# A minibinder against the thioesterase YigI

The target is YigI, a medium/long-chain acyl-CoA thioesterase from Alphaproteobacteria. Its binding site combines an exposed strand edge, a proline-rich loop and a stretch near the N-terminus. The binder has 65 residues, arranged as five strands and a helix. All structures and binding outcomes here are computed predictions, not measurements.

Target sequence: MVVKEEGPSGFQQLLGYRLTEWTEGQAVLELDMDHKHTNRAGVLHGGVLATLIDTACGFAATFCPLPGRVRRVVTLSLTTNFTGQARHGTLRAVAKKTGGGSRIVFCQADVVDEHGKLIASGQGSFRYRSGSEHPEGVAL

Starting binder: MYLIRLEKEKVSVYQVNGEPILKGSFPRDDRKMRRKVFRHARKYYDLIKSFDEEGNIVFRLRRKQ

Structure prediction before any mutation:
């Protein structure tokens, strides 16, 4: 049996965000804004913000530092408030697990710019895929 | 390939396919997590010890033959 290494998703490659911190129940993503992230007014697209919140929350829920093991979730719901605008610079999405049970987990995340200004905030509910409800996860 | 880096206050696990990608980190004094991670690593991988430029212990994890 061949165990495969899991790389970044196609969407991660397209958007260019990176995971910079990942601990139990917490995660931080960073994104350097580029033209492709903006709407016609040159403002950071709300869809990018929603993606950062969803993805950061997903990482916060799926901490698994065991080599060759992973945990996976599916997003059930996501609510995002767009509280500020950004036109350039580096964004940080900071997520934490906030509650839940064995199968369903709740997370929240804030996206801030380089100056600490809140650009968006949100929360979501997620369901663990089979086997991922366990901290040891499943094999790749 | 995976790397396990032991820093003064934390242990970090990376997946390396070119650039290192963080897989997770935890406090160095978390004995339960350290035991779990290394027990799992030794079960499936050969651990090759080295040191980074700051003197931190780094284990490279190679698939067992």
């Amino acid at each position: 049996m061949v165990v495969k290494e899991e790389g970044p998703s196609g969407f991660q490659q397209l958007l260019g965000y990176r995971l910079t911190e990942w601990t139990e129940g917490q995660a931080v993503l960073e994104l350097d804004m580029d033209h492709k992230h903006t709407n016609r007014a040159g403002v950071l697209h709300g869809g990018v913000l929603a993606t950062l919140i969803d993805t950061a929350c997903g990482f916060a829920a799926t901490f698994c530092p065991l080599p060759g093991r992973v945990r996976r979730v599916v997003t059930l719901s996501l609510t995002t408030n767009f509280t500020g605008q950004a036109r350039h610079g580096t964004l940080r999405a900071v997520a934490k697990k906030t509650g839940g049970g064995s199968r369903i987990v709740f997370c929240q995340a804030d996206v801030v710019d380089e100056h600490g200004k809140l650009i968006a905030s949100g929360q979501g509910s997620f369901r663990y895929r089979s086997g991922s409800e366990h901290p040891e996860g499943v094999a790749l | 390939m995976y790397l396990i880096r032991l820093e003064k206050e934390k242990v970090s696990v990376y997946q390396v396919n070119g650039e290192p990608i963080l897989k997770g980190s935890f406090p160095r004094d978390d004995r339960k997590m350290r035991r779990k991670v290394f027990r799992h690593a030794r079960k499936y991988y050969d651990l090759i010890k080295s040191f980074d430029e700051e003197g931190n212990i780094v284990f490279r994890l190679r698939r067992k033959q």

At the outset, binder Ser25 pairs backbone to backbone with target Trp22, while binder Tyr2, Phe26, Val37, His40 and others gather around the target loop from Pro65 to Arg69. Each step mutates the working design, meaning the best binder so far.

## The binder's helix and a loop

Suppose M33L is introduced into the binder. What happens to its binding?

Result: It is predicted to weaken sharply. Binder Met33, in the helix, only grazes target Phe63 and Pro65, yet leucine leaves no reliable docking arrangement. So light a contact does not explain the loss. Methionine stays.

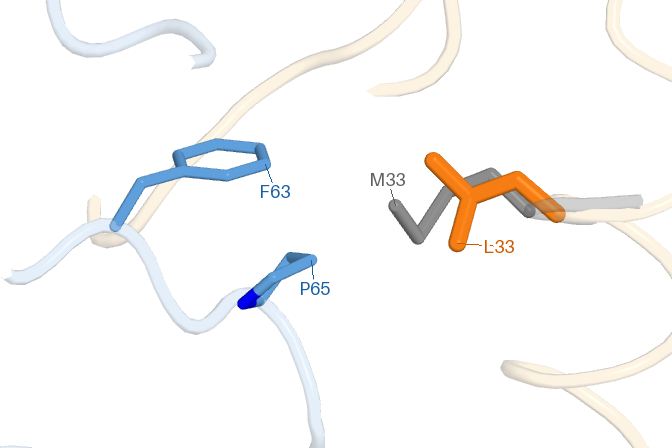
M33L overlaid on the earlier pose near target Phe63 and Pro65, with the old side chain gray, the new one orange and target residues blue. Throughout, dashed lines are the polar contacts of just the one model drawn; only those that persist from model to model count as bonds in the text.

Can you tell whether E7G damages the interface?

Result: No, predicted binding improves, and E7G enters the working design. This binder loop position has no lasting target contact with either residue, and binder Val13 even loses its packing on target Pro65. The contacts leave the gain unexplained.

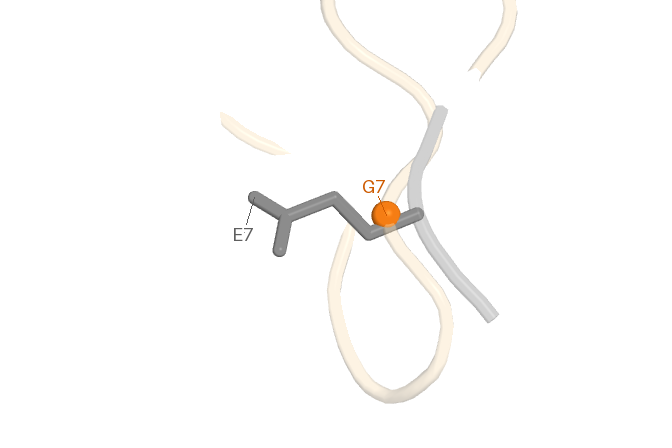
E7G, with no target residue close enough to draw.

## The third strand and its surroundings

True or false: L22R costs the binder some of its binding.

Result: True, the predicted loss is large, and the mutation is set aside. Binder Leu22, on the third strand, rests against target Glu21 and Trp22; with arginine, the complex cannot be placed with confidence. In this sequence context, a nonpolar side chain may suit the tryptophan better than a charged one.

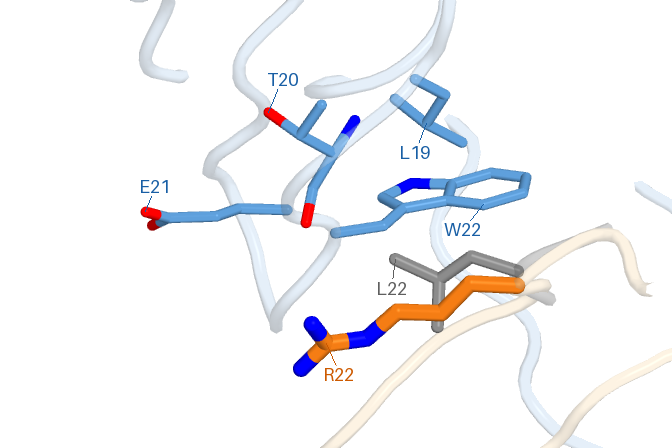
L22R overlaid on the earlier pose, near target Leu19, Glu21 and Trp22.

Suppose the binder takes F26R. How does binding respond?

Result: It is expected to fall steeply, so Phe26 stays. This third-strand ring lies against target Pro65, and no dependable pose emerges with arginine. Aromatic faces pack well on proline rings, a fit that a flexible, charged chain probably cannot reproduce here.

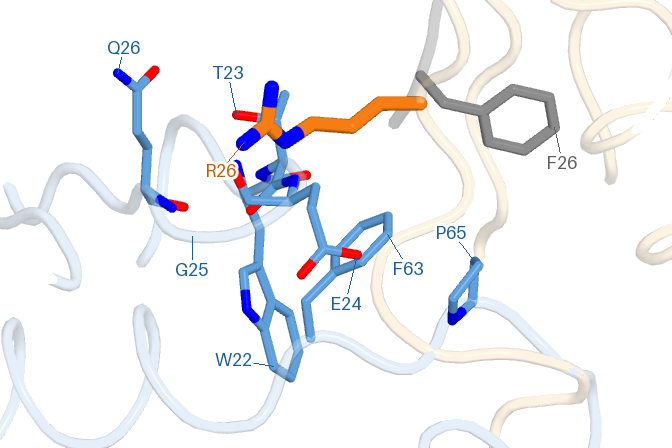
F26R overlaid on the earlier pose, near target Trp22, Phe63 and Pro65.

Would you say that N17H + S25E + F26I + K36S harms the interface?

Result: Yes, modelled binding suffers badly, and none is kept. Binder Glu25 preserves the backbone bond to target Trp22, and His17 reaches target Gly7. However, binder position 26 trades target Pro65 for Phe63, while Ser36 gives up lysine's packing on target Leu66 and its salt bridge to Glu136, which binder Arg39 takes over. Binder Lys23 and His40 also lose hydrogen bonds to the proline-rich loop. A looser hold on that loop may be responsible, though no single mutation can be blamed.

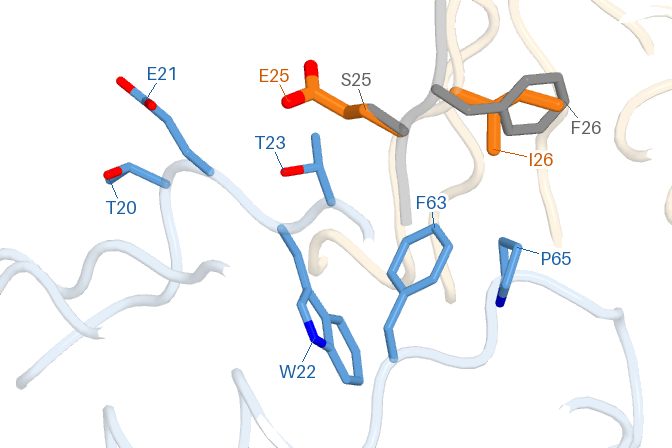
S25E and F26I beside target Trp22, Phe63 and Pro65.

True or false: Q15W + L22I + G24V + V37L takes away binding.

Result: True, predicted binding drops heavily, with no trustworthy pose, and the set is discarded. In the working design, Gln15 hydrogen-bonds to the backbone of target Glu6, Leu22 meets target Trp22, and Val37 covers target Pro65 and Leu66. Binder Gly24 lies close to target Trp22, Phe63 and Pro65. Added bulk or altered branching could disturb any of these fits.

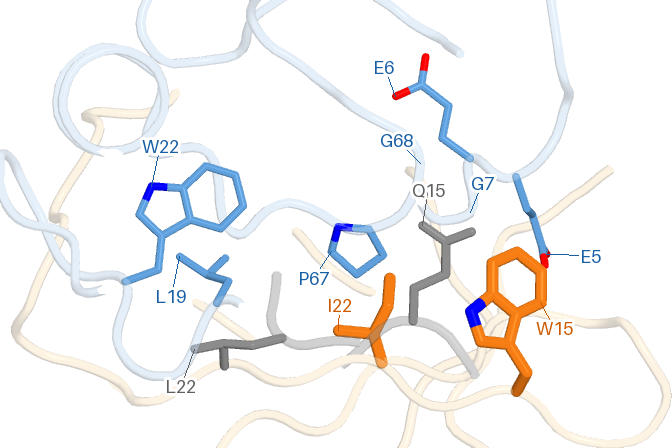
L22I and Q15W overlaid on the earlier pose, near target Glu5, Glu6 and Trp22.

Suppose L61I is made in the fifth strand. What becomes of binding?

Result: Little change is predicted, and the working design keeps Leu61. Leucine packs against target Pro67, whereas isoleucine only brushes it, and binder Lys23 and Lys36 lose contacts with target Leu66. The interface seems able to absorb this loosening.

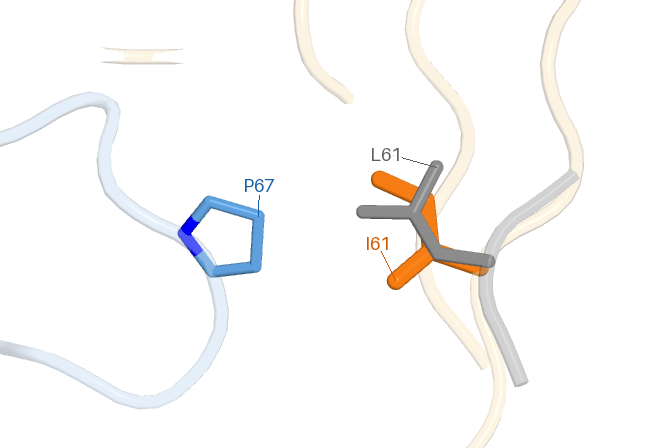
L61I beside target Pro67.

Can you judge whether G24M hurts the interface?

Result: Yes, computed binding suffers severely, and glycine stays. Binder Gly24 skims target Trp22, Phe63 and Pro65, while the methionine variant finds no convincing placement. A long side chain probably crowds the space between the binder's strand and these rings.

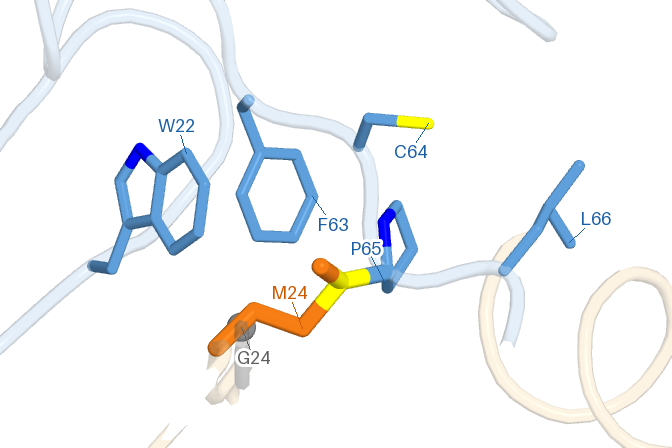
G24M among target Trp22, Phe63 and Pro65.

True or false: L22E weakens the binder's hold.

Result: True, by a wide predicted margin, so it is rejected. Leucine's packing on target Glu21 and Trp22 gives way to an uncertain pose. Glutamate offers less nonpolar surface and may also be repelled by target Glu21.

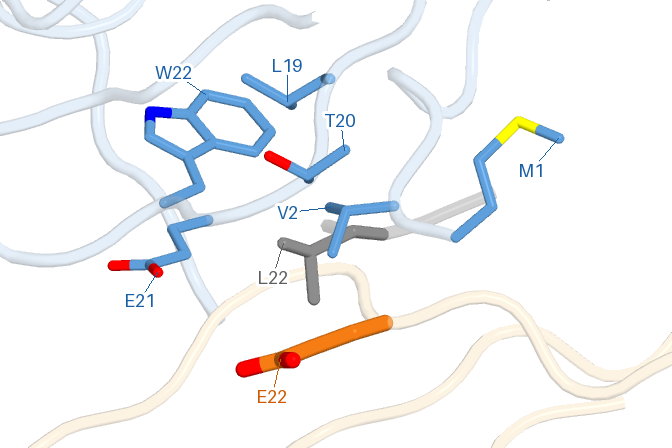
L22E near target Leu19, Glu21 and Trp22.

Suppose L22K + H40Y go in together. What follows?

Result: Binding is predicted to be far weaker, with no reliable pose, and neither is retained. Besides replacing binder Leu22, this removes the helix's His40, which nestles against target Leu66, Pro67 and Arg69 and hydrogen-bonds to the Pro67 backbone. The larger tyrosine may not match that geometry, but its effect cannot be separated from lysine's.

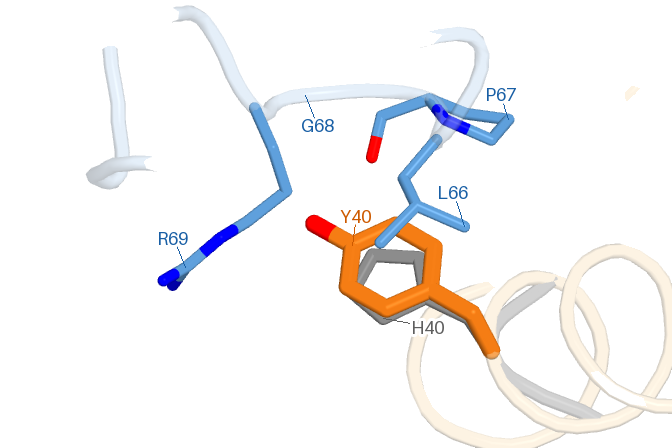
H40Y overlaid on the earlier pose, near target Leu66, Pro67 and Arg69.

Would you expect Q15K + G24I + F26Y + L61I to damage the interface?

Result: Yes, modelled binding deteriorates greatly, the docking becomes uncertain, and the set is dropped. L61I was tolerated alone, so suspicion falls on the others: crowding at binder position 24, loss of the Gln15 bond to target Glu6, or an added hydroxyl near target Pro65.

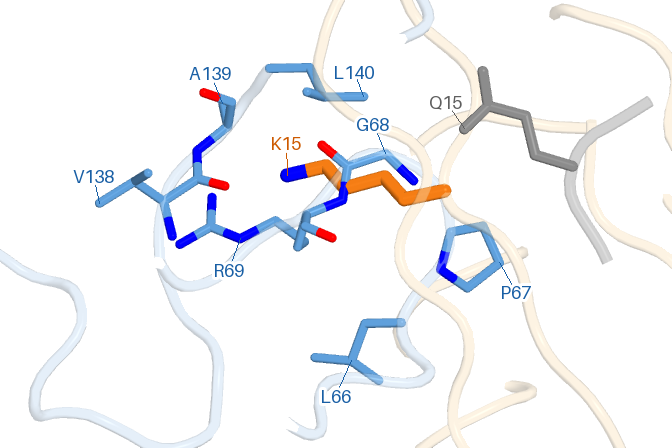
Q15K overlaid on the earlier pose, near target Pro67, Gly68 and Leu140.

True or false: P20Y costs the binder some affinity.

Result: False, predicted affinity rises, and Tyr20 joins the working design. Neither residue holds a steady target contact at this stage, and binder Lys23 loses its bond to the backbone of target Leu66. Proline lacks a backbone NH and fits poorly in many strands, so the benefit may lie within the binder's third strand.

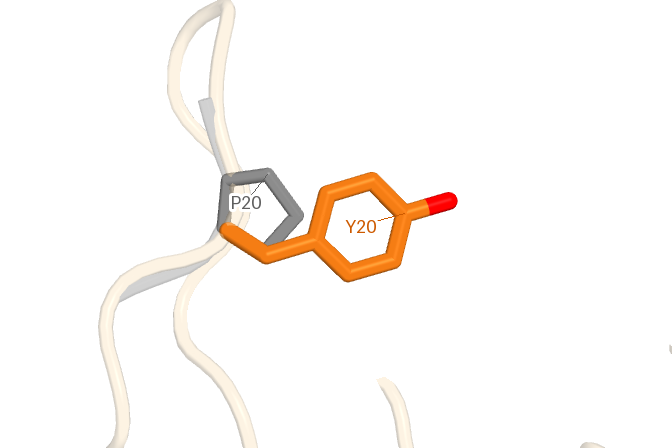
P20Y, with no target residue near enough to show.

## Facing the target's Leu66 and Pro67

Suppose the binder receives N17S + A41V. What does binding do?

Result: It is predicted to improve, and both are carried forward. Binder Val41 reaches from the helix to target Pro67, which alanine did not, while Ser17 gives up a faint contact with target Glu5. Binder Val13 also settles on target Pro67 as Lys23 and His40 stop packing there. Better nonpolar cover for the proline is a plausible cause, although neither mutation is tested alone.

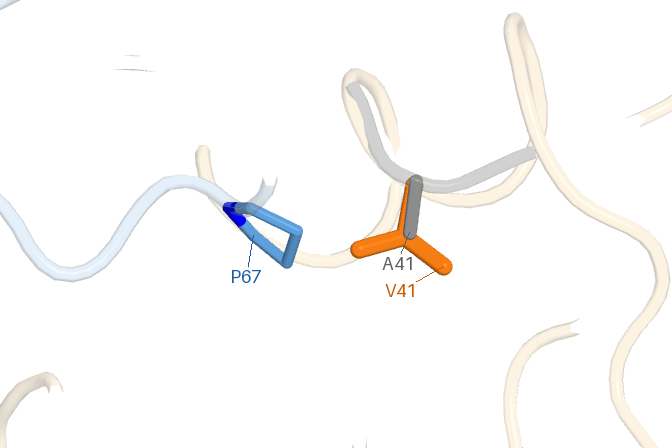
A41V beside target Pro67.

Can you tell whether K36I impairs the interface?

Result: No, computed binding holds about level, and Lys36 remains. This helix lysine lies against target Glu136, whereas isoleucine merely grazes target Leu66. The lysine's contact therefore appears dispensable.

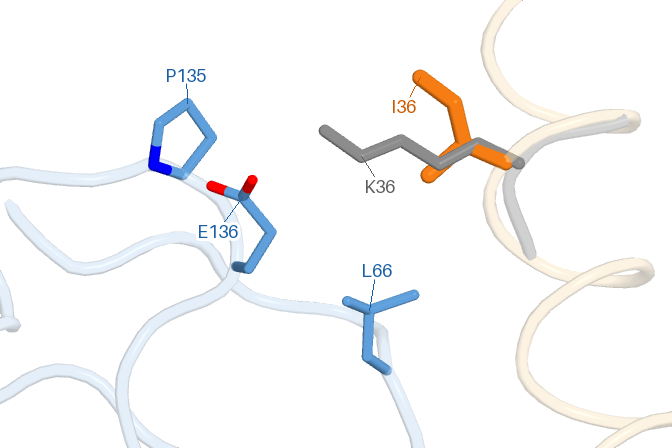
K36I near target Leu66, Pro135 and Glu136.

True or false: Y2S reduces binding.

Result: True, the expected loss is large, so tyrosine stays. Binder Tyr2, on the first strand, covers target Pro67 and Gly68 and hydrogen-bonds to the Gly68 backbone. Serine yields no credible pose; it has a hydroxyl too, but probably lacks the reach and flat surface needed.

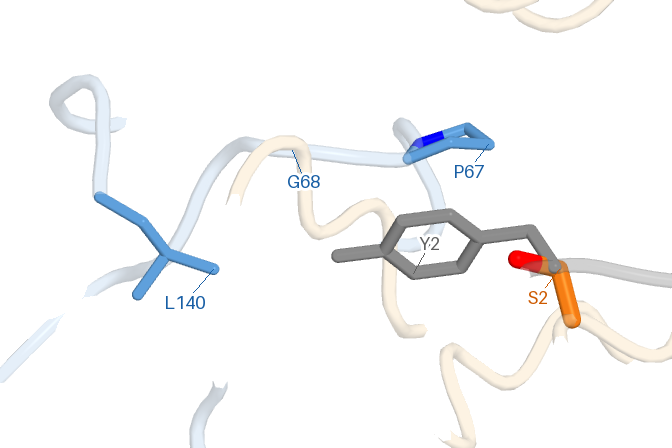
Y2S overlaid on the earlier pose, near target Pro67, Gly68 and Leu140.

## Across the binder's strands

Suppose Q15M + L22R + G24A + S25T are introduced at once. What happens to binding?

Result: It is predicted to strengthen, and all four enter the working design. Binder Ala24 packs against target Trp22, Phe63 and Pro65, which glycine only skimmed. Binder Arg22 forms a salt bridge with target Glu6 and lies along target Trp22 and Phe59. Binder Thr25 keeps the strand pairing, and Met15 keeps packing on target Glu5 without glutamine's hydrogen bond. Elsewhere, binder Tyr20 gains target Gly7 and Pro8, while Lys23 loses contacts with the proline-rich loop.

L22R alone fared very poorly earlier, so its value seems to depend on the surrounding sequence. A methyl at position 24 may seat the strand so that arginine finds its partner, but the credit belongs to the set.

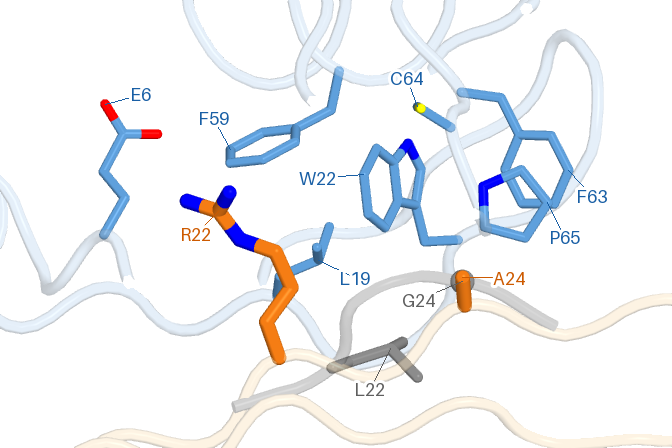
L22R and G24A among target Glu6, Trp22, Phe59, Phe63 and Pro65.

Would you say R63D damages the interface?

Result: No, predicted binding is about the same, and Arg63 is kept. This fifth-strand arginine just brushes target Lys4, and aspartate just brushes target Met1 and Val3. Charge probably matters little at such a peripheral position.

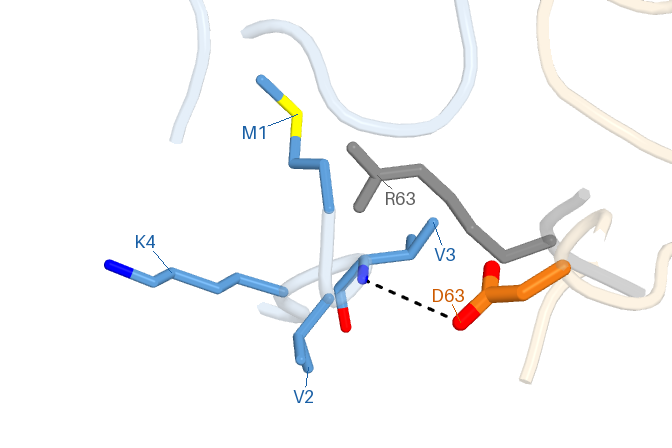
R63D near target Met1, Val3 and Lys4.

True or false: Y20L + L61A costs the binder some of its grip.

Result: True, modelled binding is much weaker, and both are rejected. Binder Tyr20 now rests on target Gly7, Pro8 and Gln12, and Leu61 on target Pro67; neither replacement keeps a steady contact. Lost packing at both patches is the likely cause, in unknown proportions.

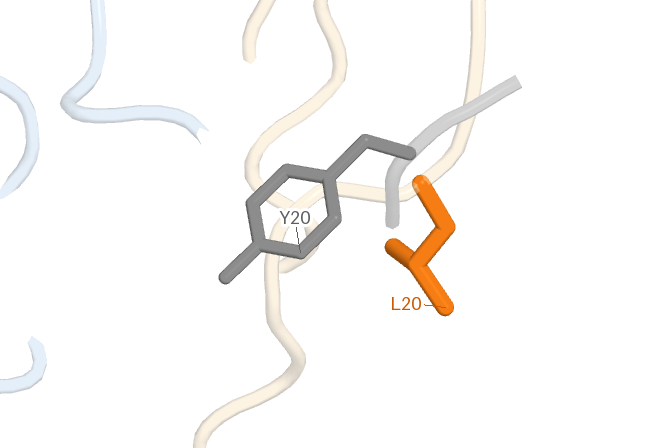
Y20L with the earlier binder overlaid on the new pose and no target residue close enough to draw.

Suppose A24W + V41G are made. How does binding fare?

Result: It is predicted to weaken greatly, and the pair is not adopted. Binder Trp24 keeps alanine's partners and adds packing and a hydrogen bond to the backbone of target Cys64. But binder Gly41 scarcely reaches target Pro67, with which binder Val13 loses its packing and Tyr45 its hydrogen bond. Glycine may uncover the proline and destabilize the helix, or tryptophan may strain the fit despite its added contacts.

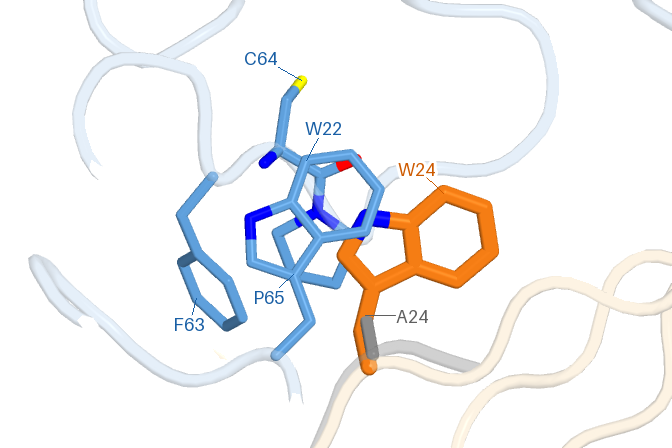
A24W among target Trp22, Phe63, Cys64 and Pro65.

## The interface as a whole

The best design carries E7G + Q15M + N17S + P20Y + L22R + G24A + S25T + A41V. It is predicted to bind far better than the starting binder, with a confidently modelled interface.

Final binder: MYLIRLGKEKVSVYMVSGEYIRKATFPRDDRKMRRKVFRHVRKYYDLIKSFDEEGNIVFRLRRKQ

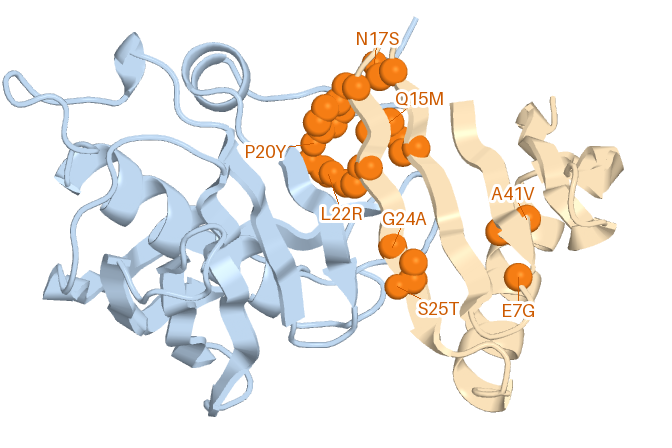
The final complex, with the target pale blue, the binder pale orange and side chains that differ from the start as orange spheres.

What does this target want from a binder? The predictions favor aromatic and nonpolar cover for its proline-rich loop: binder Phe26 and Val37 on target Pro65, and binder Tyr2, Val13, Val41, Tyr45 and Leu61 around target Pro67. Binder Tyr2, His40 and Tyr45 add hydrogen bonds to that loop's backbone.

Along the binder's third strand, they favor backbone pairing between position 25 and target Trp22, a small residue such as alanine at 24, and tyrosine at 20. Position 22 accepts leucine, or arginine in a setting that lets it reach target Glu6. Binder positions 36 and 63 appear more forgiving.

The predictions argue against bulk at binder position 24, glutamate at 22, leucine at 33, and removing the rings at 2 or 26. Shrinking positions 41 or 61 also looks risky, although that evidence comes only from combined mutations.